Minibinder design against the acetolactate synthase small subunit

The target is the small, regulatory subunit of acetolactate synthase from Actinomycetota, or possibly one domain of it.

Target sequence: MSALTASSNASSTGSSTTRHTLSVLVEDKPAVLARVASLFARRAFNIHSLAVGPTEHPALSRITVVVDVEDSPLEQVVKQLNKLVNVLKVVELEPETSVQREVLLVKVRADATTRGQVLDVVNVFRAAVVDVAPEAMTIEAIGAPEKNAALLKVLDPFGVREIVQSGVVAVGRGSRSITDRALRSA

The site combines a strand near the target's N terminus with a largely hydrophobic helical surface edged by charged residues.

Starting 65-residue binder: RMPMIRMLRKEAKRILRQMGYDPKDFRLNLFIKDGKKDGKDVSIYSYVFVDKDDDPIVIEFEVVN

This is the structural model for those sequences.
């Protein structure tokens, strides 16, 4: 007698937690990241992902923050971020009007009997094998967070040994930039 | 086994429709991994539906034998 359990990676209906992506344009100063992170920590927001890097403007950096929101209104955090002297602009990016990507490196158990199956998964997800060892393979995926999560779900039965993720980066679609918006009146 | 694969494929497509998707818009890939859980033989059937934009939806079944 077989027992059956089903699960999926599609977005859940009825969830009380919503996920939001903020793009925060900041002056490139040593303490700015700590100040931004402290605001989220004081509000008990769950930071799912955080990435920081330079922008096309040499004095400016971009912090991409993905937060899970249950109880606190996100708008209060956005208002507080805008009050920070080193923060020039805060924009929420919607999935439909932005491009969001994350680098995933995952080490998966793979022996002589399972290596072919793992490779087939890699090919279906258009990921890449970046290291091969006698009993493991390391897979690189660069994609939307949902796609990378789906890859991990399919790889899980083989045995995931280690996961490293970069944090999400995101940019709005279309011809306008956040930097243009921040500097438009100057 | 093929009868299980066909049955679970139909169920995966039904679940996909319940989510608001049309299975005709997807390519389907199946991955099966056998293992053990709590001393019992189990098999994980991963039905991976990939649309034209290469966006996957994964529906998995755990079968205890």
């Amino acid at each position: 007698m077989s027992a059956l359990t089903a699960s999926s990676n599609a977005s859940s209906t009825g969830s009380s937690t919503t996920r939001h992506t903020l793009s925060v344009l900041v002056e490139d100063k040593p303490a700015v990241l700590a100040r931004v992170a402290s605001l989220f920590a004081r509000r008990a927001f769950n930071i799912h992902s955080l990435a920081v890097g330079p922008t096309e403007h040499p004095a400016l950096s971009r912090i991409t923050v993905v937060v899970d929101v249950e109880d606190s209104p996100l708008e209060q955090v956005v208002k507080q971020l805008n009050k920070l002297v080193n923060v020039l602009k805060v924009v929420e990016l919607e999935p439909e009007t932005s491009v969001q990507r994350e680098v995933l490196l995952v080490k998966v158990r793979a022996d002589a009997t399972t290596r072919g199956q793992v490779l087939d998964v890699v090919n279906v997800f258009r990921a890449a094998v970046v290291d091969v060892a006698p009993e493991a393979m390391t897979i690189e995926a660069i994609g939307a967070p949902e796609k990378n999560a789906a890859l991990l779900k399919v790889l899980d039965p083989f045995g995931v040994r280690e996961i490293v993720q970069s944090g999400v980066v995101a940019v709005g679609r279309g011809s306008r930039s956040i930097t243009d918006r921040a500097l438009r009146s100057a | 086994r093929m009868p299980m694969i066909r049955m679970l494929r139909k169920e995966a497509k039904r679940i996909l429709r319940q989510m608001g998707y049309d299975p005709k818009d997807f390519r389907l890939n199946l991955f099966i991994k056998d293992g053990k859980k709590d001393g019992k033989d189990v098999s994980i059937y991963s039905y991976v539906f990939v649309d034209k934009d290469d966006d996957p939806i994964v529906i998995e079944f755990e079968v205890v034998n």

The binder's third strand pairs with the backbone of target A3 to N9, while side chains from its sheet meet target V121, V124, F125, V154, P157 and F158. All structures here are computed, and every statement about binding rests on assessing those predicted interfaces rather than on measurement. The best design so far serves as the reference on which each variant is built.

The binder is first altered by N29Q/E62P. N29, in its first strand, rests on target V124, and E62, in its third, shares a backbone hydrogen bond with target T5. The predicted grip is greatly loosened, and the starting design stays. No reliable complex emerges to inspect, but proline lacks an amide hydrogen and probably disrupts strand pairing.

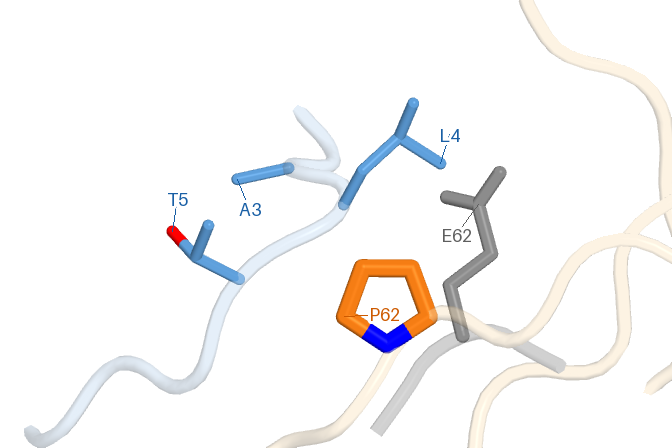
E62P near target A3, L4 and T5, with the old side chain gray, the new one orange and target residues blue. Throughout, dashed lines are the polar contacts of just the one model drawn; some don't hold up in repeat predictions, and the text doesn't count them.

E60S changes a third-strand residue that pairs with the backbone of target S7 and forms a salt bridge with target K153. The modelled interaction benefits, and this variant becomes the reference. Serine keeps the backbone bond and gives up the salt bridge, which appears dispensable. Binder R27 also no longer sits close to target R126, possibly relieving repulsion.

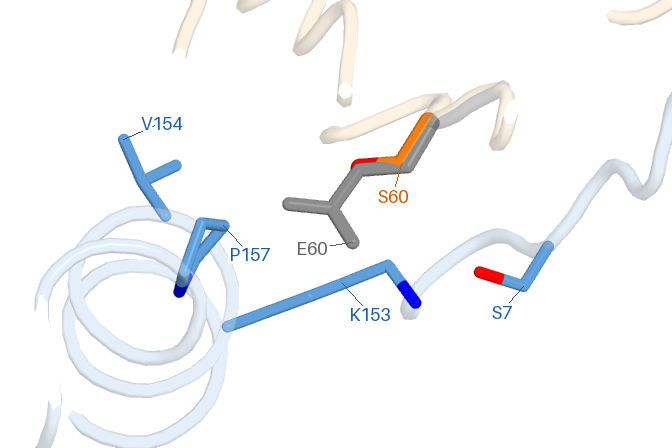
E60S with target S7, K153, V154 and P157.

I57L/E62P edits the third strand at I57, which grazes target N9, and at the partner of target T5. The variant is predicted to bind far worse and is dropped. P62 loses the backbone bond, binder L8 and F61 leave target L4, and binder V64 loses its bond to target S2. Proline likely unzips this end of the pairing, though its effect is not isolated.

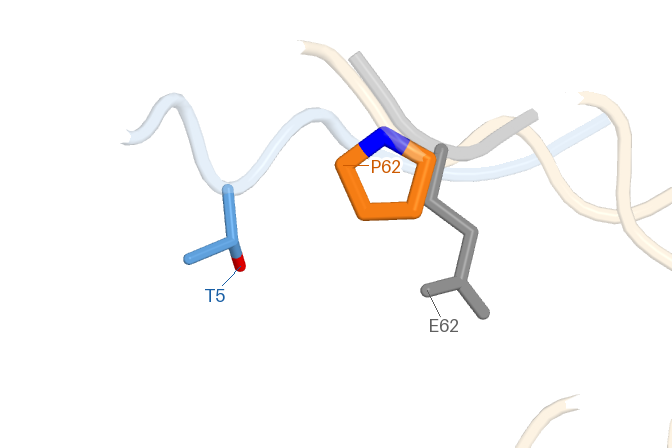
E62P beside target T5.

P56L replaces a third-strand proline that lies against target F125 and K147 and bonds through its backbone to target N9. Computed affinity is about the same, so the reference stands. Leucine keeps the packing, while the N9 bond and the pairing of binder V64 with target A3 disappear. Either nonpolar side chain seems adequate here.

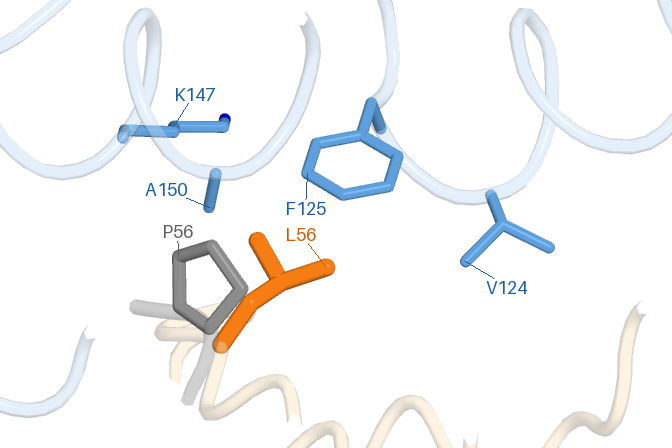
P56L with target V124, F125, K147 and A150.

F61L/E62A alters neighbors in the third strand: F61 covers target L4 and A6, and E62 pairs with target T5. The expected grip weakens, and neither edit is kept. Those contacts all persist, so they do not explain the loss, although smaller side chains may bury less surface.

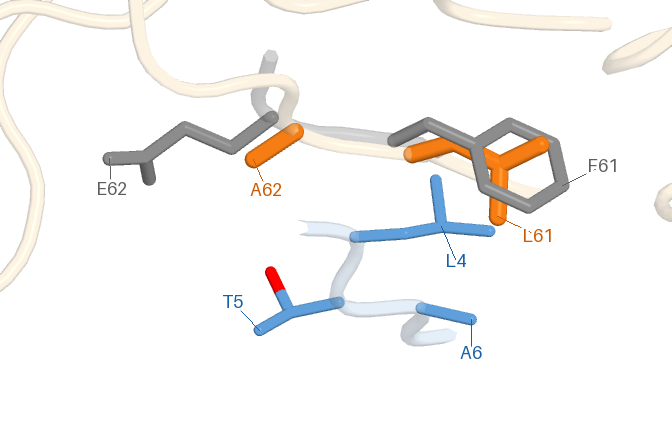
F61L and E62A with target L4, T5 and A6.

K33P/S60K changes the first-strand lysine lying on target P157 and F158, along with the serine paired to target S7. The predicted interaction suffers, and the reference stays. P33 retains its neighbors, but K60 trades the S7 pairing for a hydrogen bond to the backbone of target K153. Binder S46 and V58 lose contact with target V154 and K153, respectively. Either a proline in the sheet or a positive charge near K153 could be responsible.

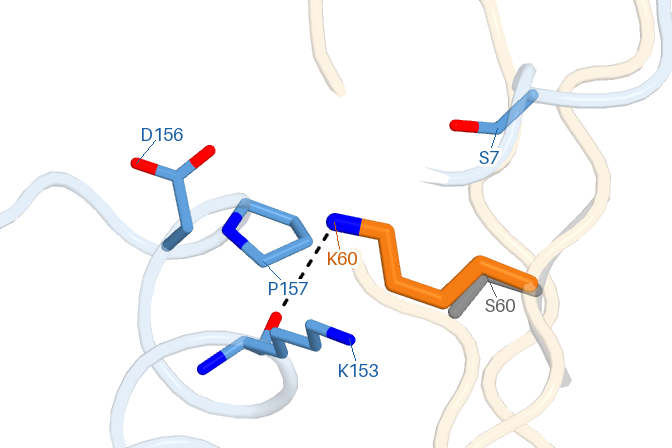
S60K with target S7, K153, D156 and P157.

F31G/I59V removes the first-strand ring seated among target D120, V121, V124 and V154, and shortens a third-strand residue that skims target S7 and S8. The binder is expected to bind far worse, and both edits are discarded. It cannot be placed with confidence, plausibly because glycine leaves the valine patch uncovered and makes the strand more flexible.

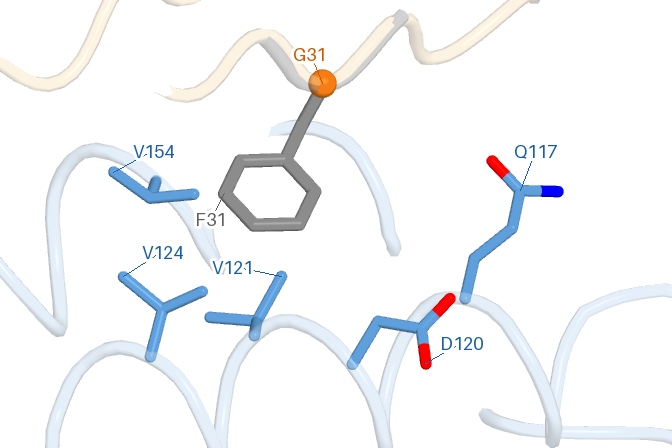
F31G, laid onto the reference pose, with target Q117, D120, V121, V124 and V154.

F31M alone puts a flexible hydrophobic chain in place of that same ring. Predicted affinity falls sharply, so F31 stays. Again there is no dependable pose. This single edit suggests that hydrophobicity is not enough, and that the patch favors the breadth and rigidity of phenylalanine.

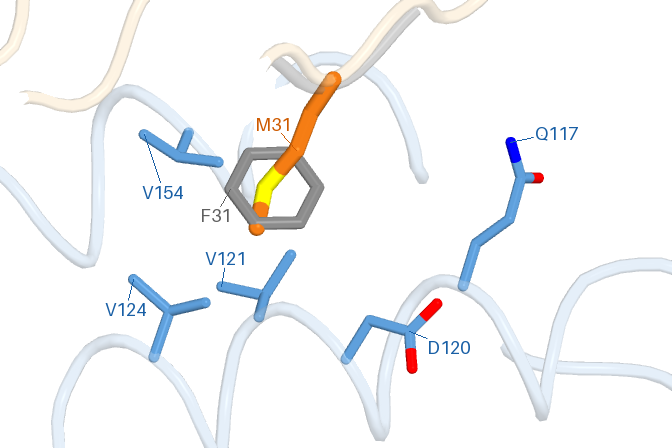
F31M with target Q117, D120, V121, V124 and V154.

F31M/V50I combines that methionine with a larger residue at second-strand V50, which only brushes target V124. The modelled grip is much looser than that of the reference, which is retained. With no convincing complex here either, the extra carbon at position 50 apparently cannot make up for the ring.

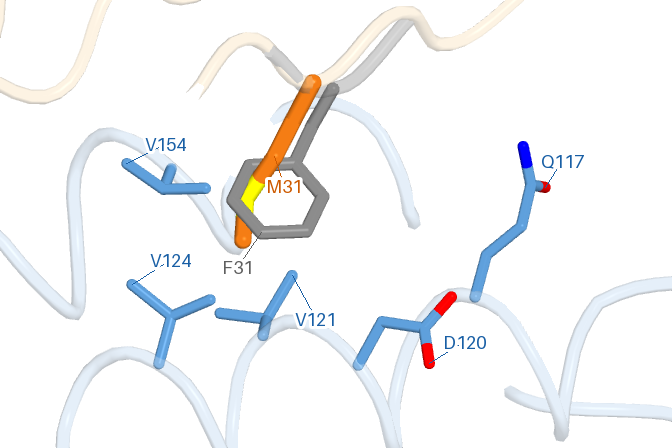
The F31M edit of F31M/V50I, with target Q117, D120, V121, V124 and V154.

K33R/V64A keeps a positive charge over target P157 and F158 and trims the third-strand valine resting on target A3. The computed interaction suffers, and the variant is set aside. R33 reaches the same residues, while A64 keeps its backbone bonds to target S2 and A3 but loses the packing. That loss may matter, as may arginine's bulkier tip.

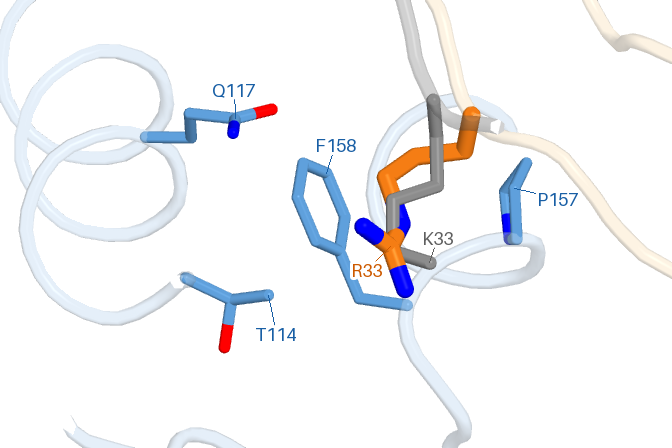
K33R with target T114, Q117, P157 and F158.

N29Y/G35M enlarges two first-strand residues: N29 touches target V124, and G35 has no steady contact. The pair is predicted to make the binder bind better, and it joins E60S in the reference. Y29 stays on V124, and M35 now reaches target P157. Both plausibly cover more hydrophobic surface, but their contributions cannot be separated.

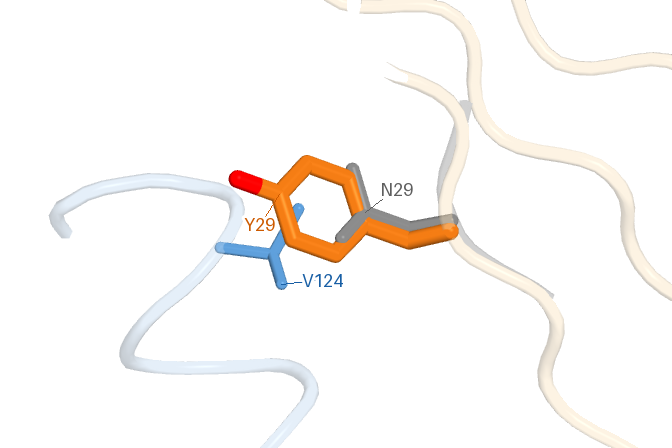
N29Y beside target V124.

K33F/V64I puts a ring at the position facing target P157 and F158 and enlarges the valine on target A3. Expected affinity worsens, and neither edit carries forward. Both residues keep their packing, and backbone bonds appear from binder I64 to target S2 and from binder I32 to target Q117. However, binder M35 leaves target P157, perhaps crowded out by the ring.

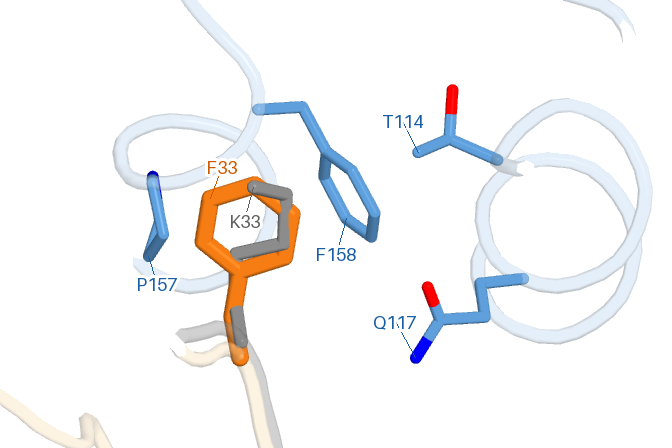
K33F with target T114, Q117, P157 and F158.

I32R/K33R alters first-strand I32, in glancing contact with target Q117, and the adjacent lysine on target P157 and F158. The predicted grip slackens, leaving the reference in place. The arginines keep those contacts, and binder P56 gains a backbone bond to target N9, so the contacts offer no clear cause.

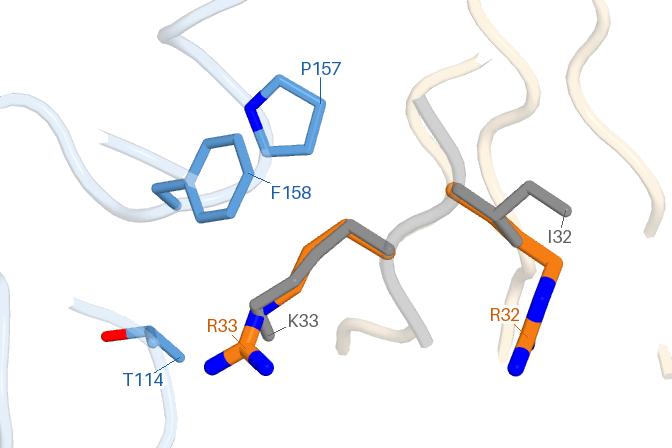
I32R and K33R with target T114, P157 and F158.

K33H/I57Q changes the same lysine and the isoleucine that grazes target N9. The modelled interaction suffers, and the edits are dropped. H33 keeps the packing and hydrogen-bonds to the backbone of target P157, while Q57 skims target N9 and A10. As in the F33 variant, binder M35 loses P157, suggesting that a ring at position 33 competes with it.

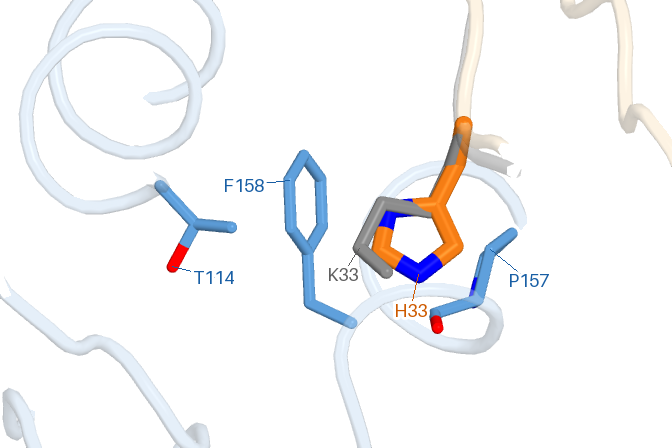
K33H with target T114, P157 and F158.

Y29Q/K33R replaces the tyrosine on target V124 and the lysine on target P157 and F158. The variant is computed to bind worse and is not kept. Local contacts survive, but binder D54 loses salt bridges to target R126 and K147, and binder D55 replaces P56 against K147. The sheet may sit differently, through either edit.

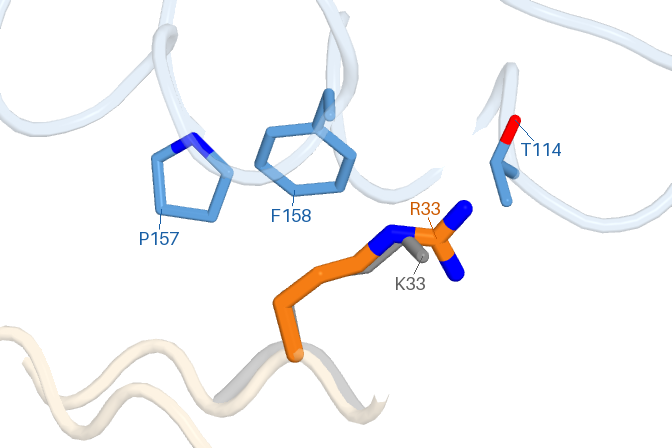
The K33R edit of Y29Q/K33R, with target T114, P157 and F158.

I44V/F61N shortens second-strand I44, which meets target P157, and puts a polar residue in place of the ring over target L4 and A6. Predicted affinity declines, and the reference holds. V44 keeps P157, but N61 loses A6, which binder I59 now touches. Binder V58 loses its backbone pairing with target N9, and binder D54 loses its salt bridges. Removing the ring may unsettle the paired strands, though I44V could contribute.

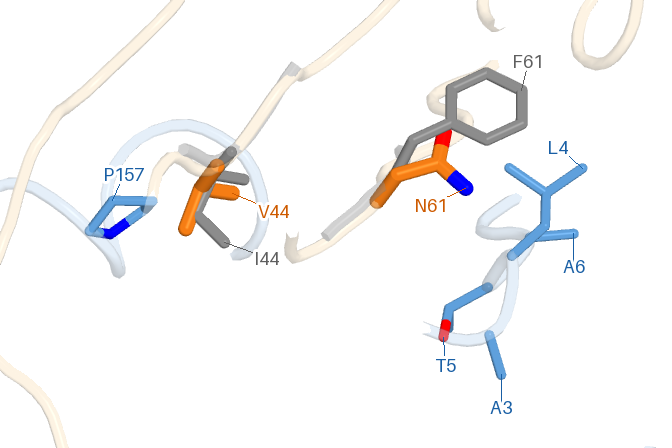
F61N and I44V with target A3, L4, T5, A6 and P157.

M19Q/D55N alters a helix methionine resting on target A10 and a third-strand aspartate with no steady contact. The predicted grip tightens, and the variant becomes the reference. Q19 hydrogen-bonds to target S8, while N55 still has no steady partner. A polar side chain may suit this serine-rich stretch, although removing the charge at position 55 could also help.

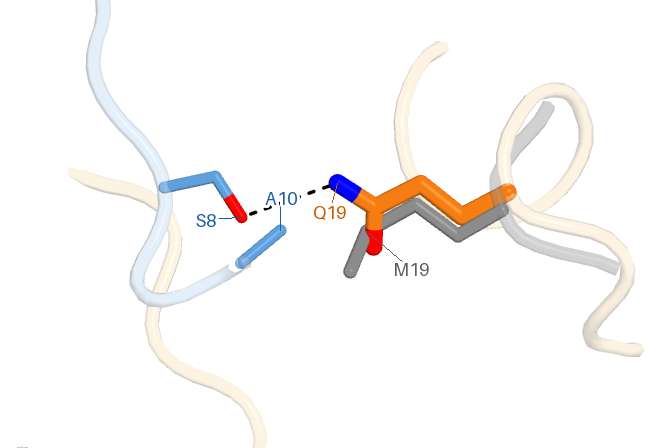
M19Q with target S8 and A10.

The best design overall carries M19Q/N29Y/G35M/D55N/E60S. It is predicted to bind far better than the start, with a confidently modelled interface.

Final sequence: RMPMIRMLRKEAKRILRQQGYDPKDFRLYLFIKDMKKDGKDVSIYSYVFVDKDDNPIVISFEVVN

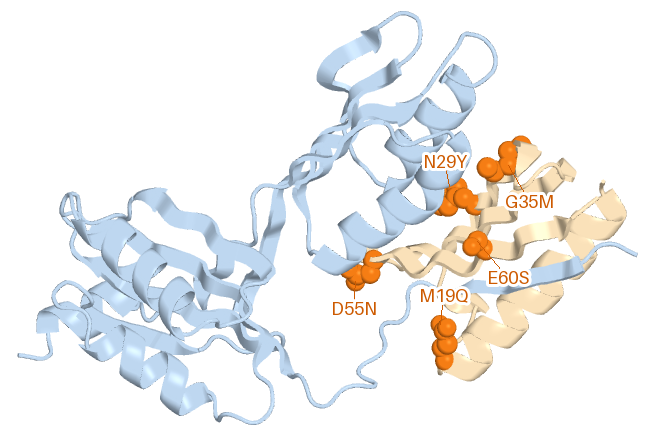
The final complex, with the target pale blue, the binder pale orange and side chains that differ from the start as orange spheres.

The predictions favor a binder that pairs with the target's N-terminal strand while covering its helical patch. Binder positions 58, 60, 62 and 64 supply backbone bonds to target N9, S7, T5 and A3, with serine preferred to glutamate at 60. The clearest side-chain preference is binder F31 against target V121, V124 and V154. On the evidence of paired edits, the models also favor binder F61 over target L4 and A6, V64 on target A3, Y29 on target V124, K33 and M35 sharing target P157, and polar Q19 near target S8 together with neutral N55.

The predictions argue most strongly against replacing binder F31 or putting proline at 62. Smaller residues at 61 and substitutes for K33 also appear only in variants with weaker predicted binding, though always alongside another edit. A salt bridge or an extra hydrogen bond does not by itself improve these models, which tend to favor continuous strand pairing backed by well-fitted hydrophobic side chains.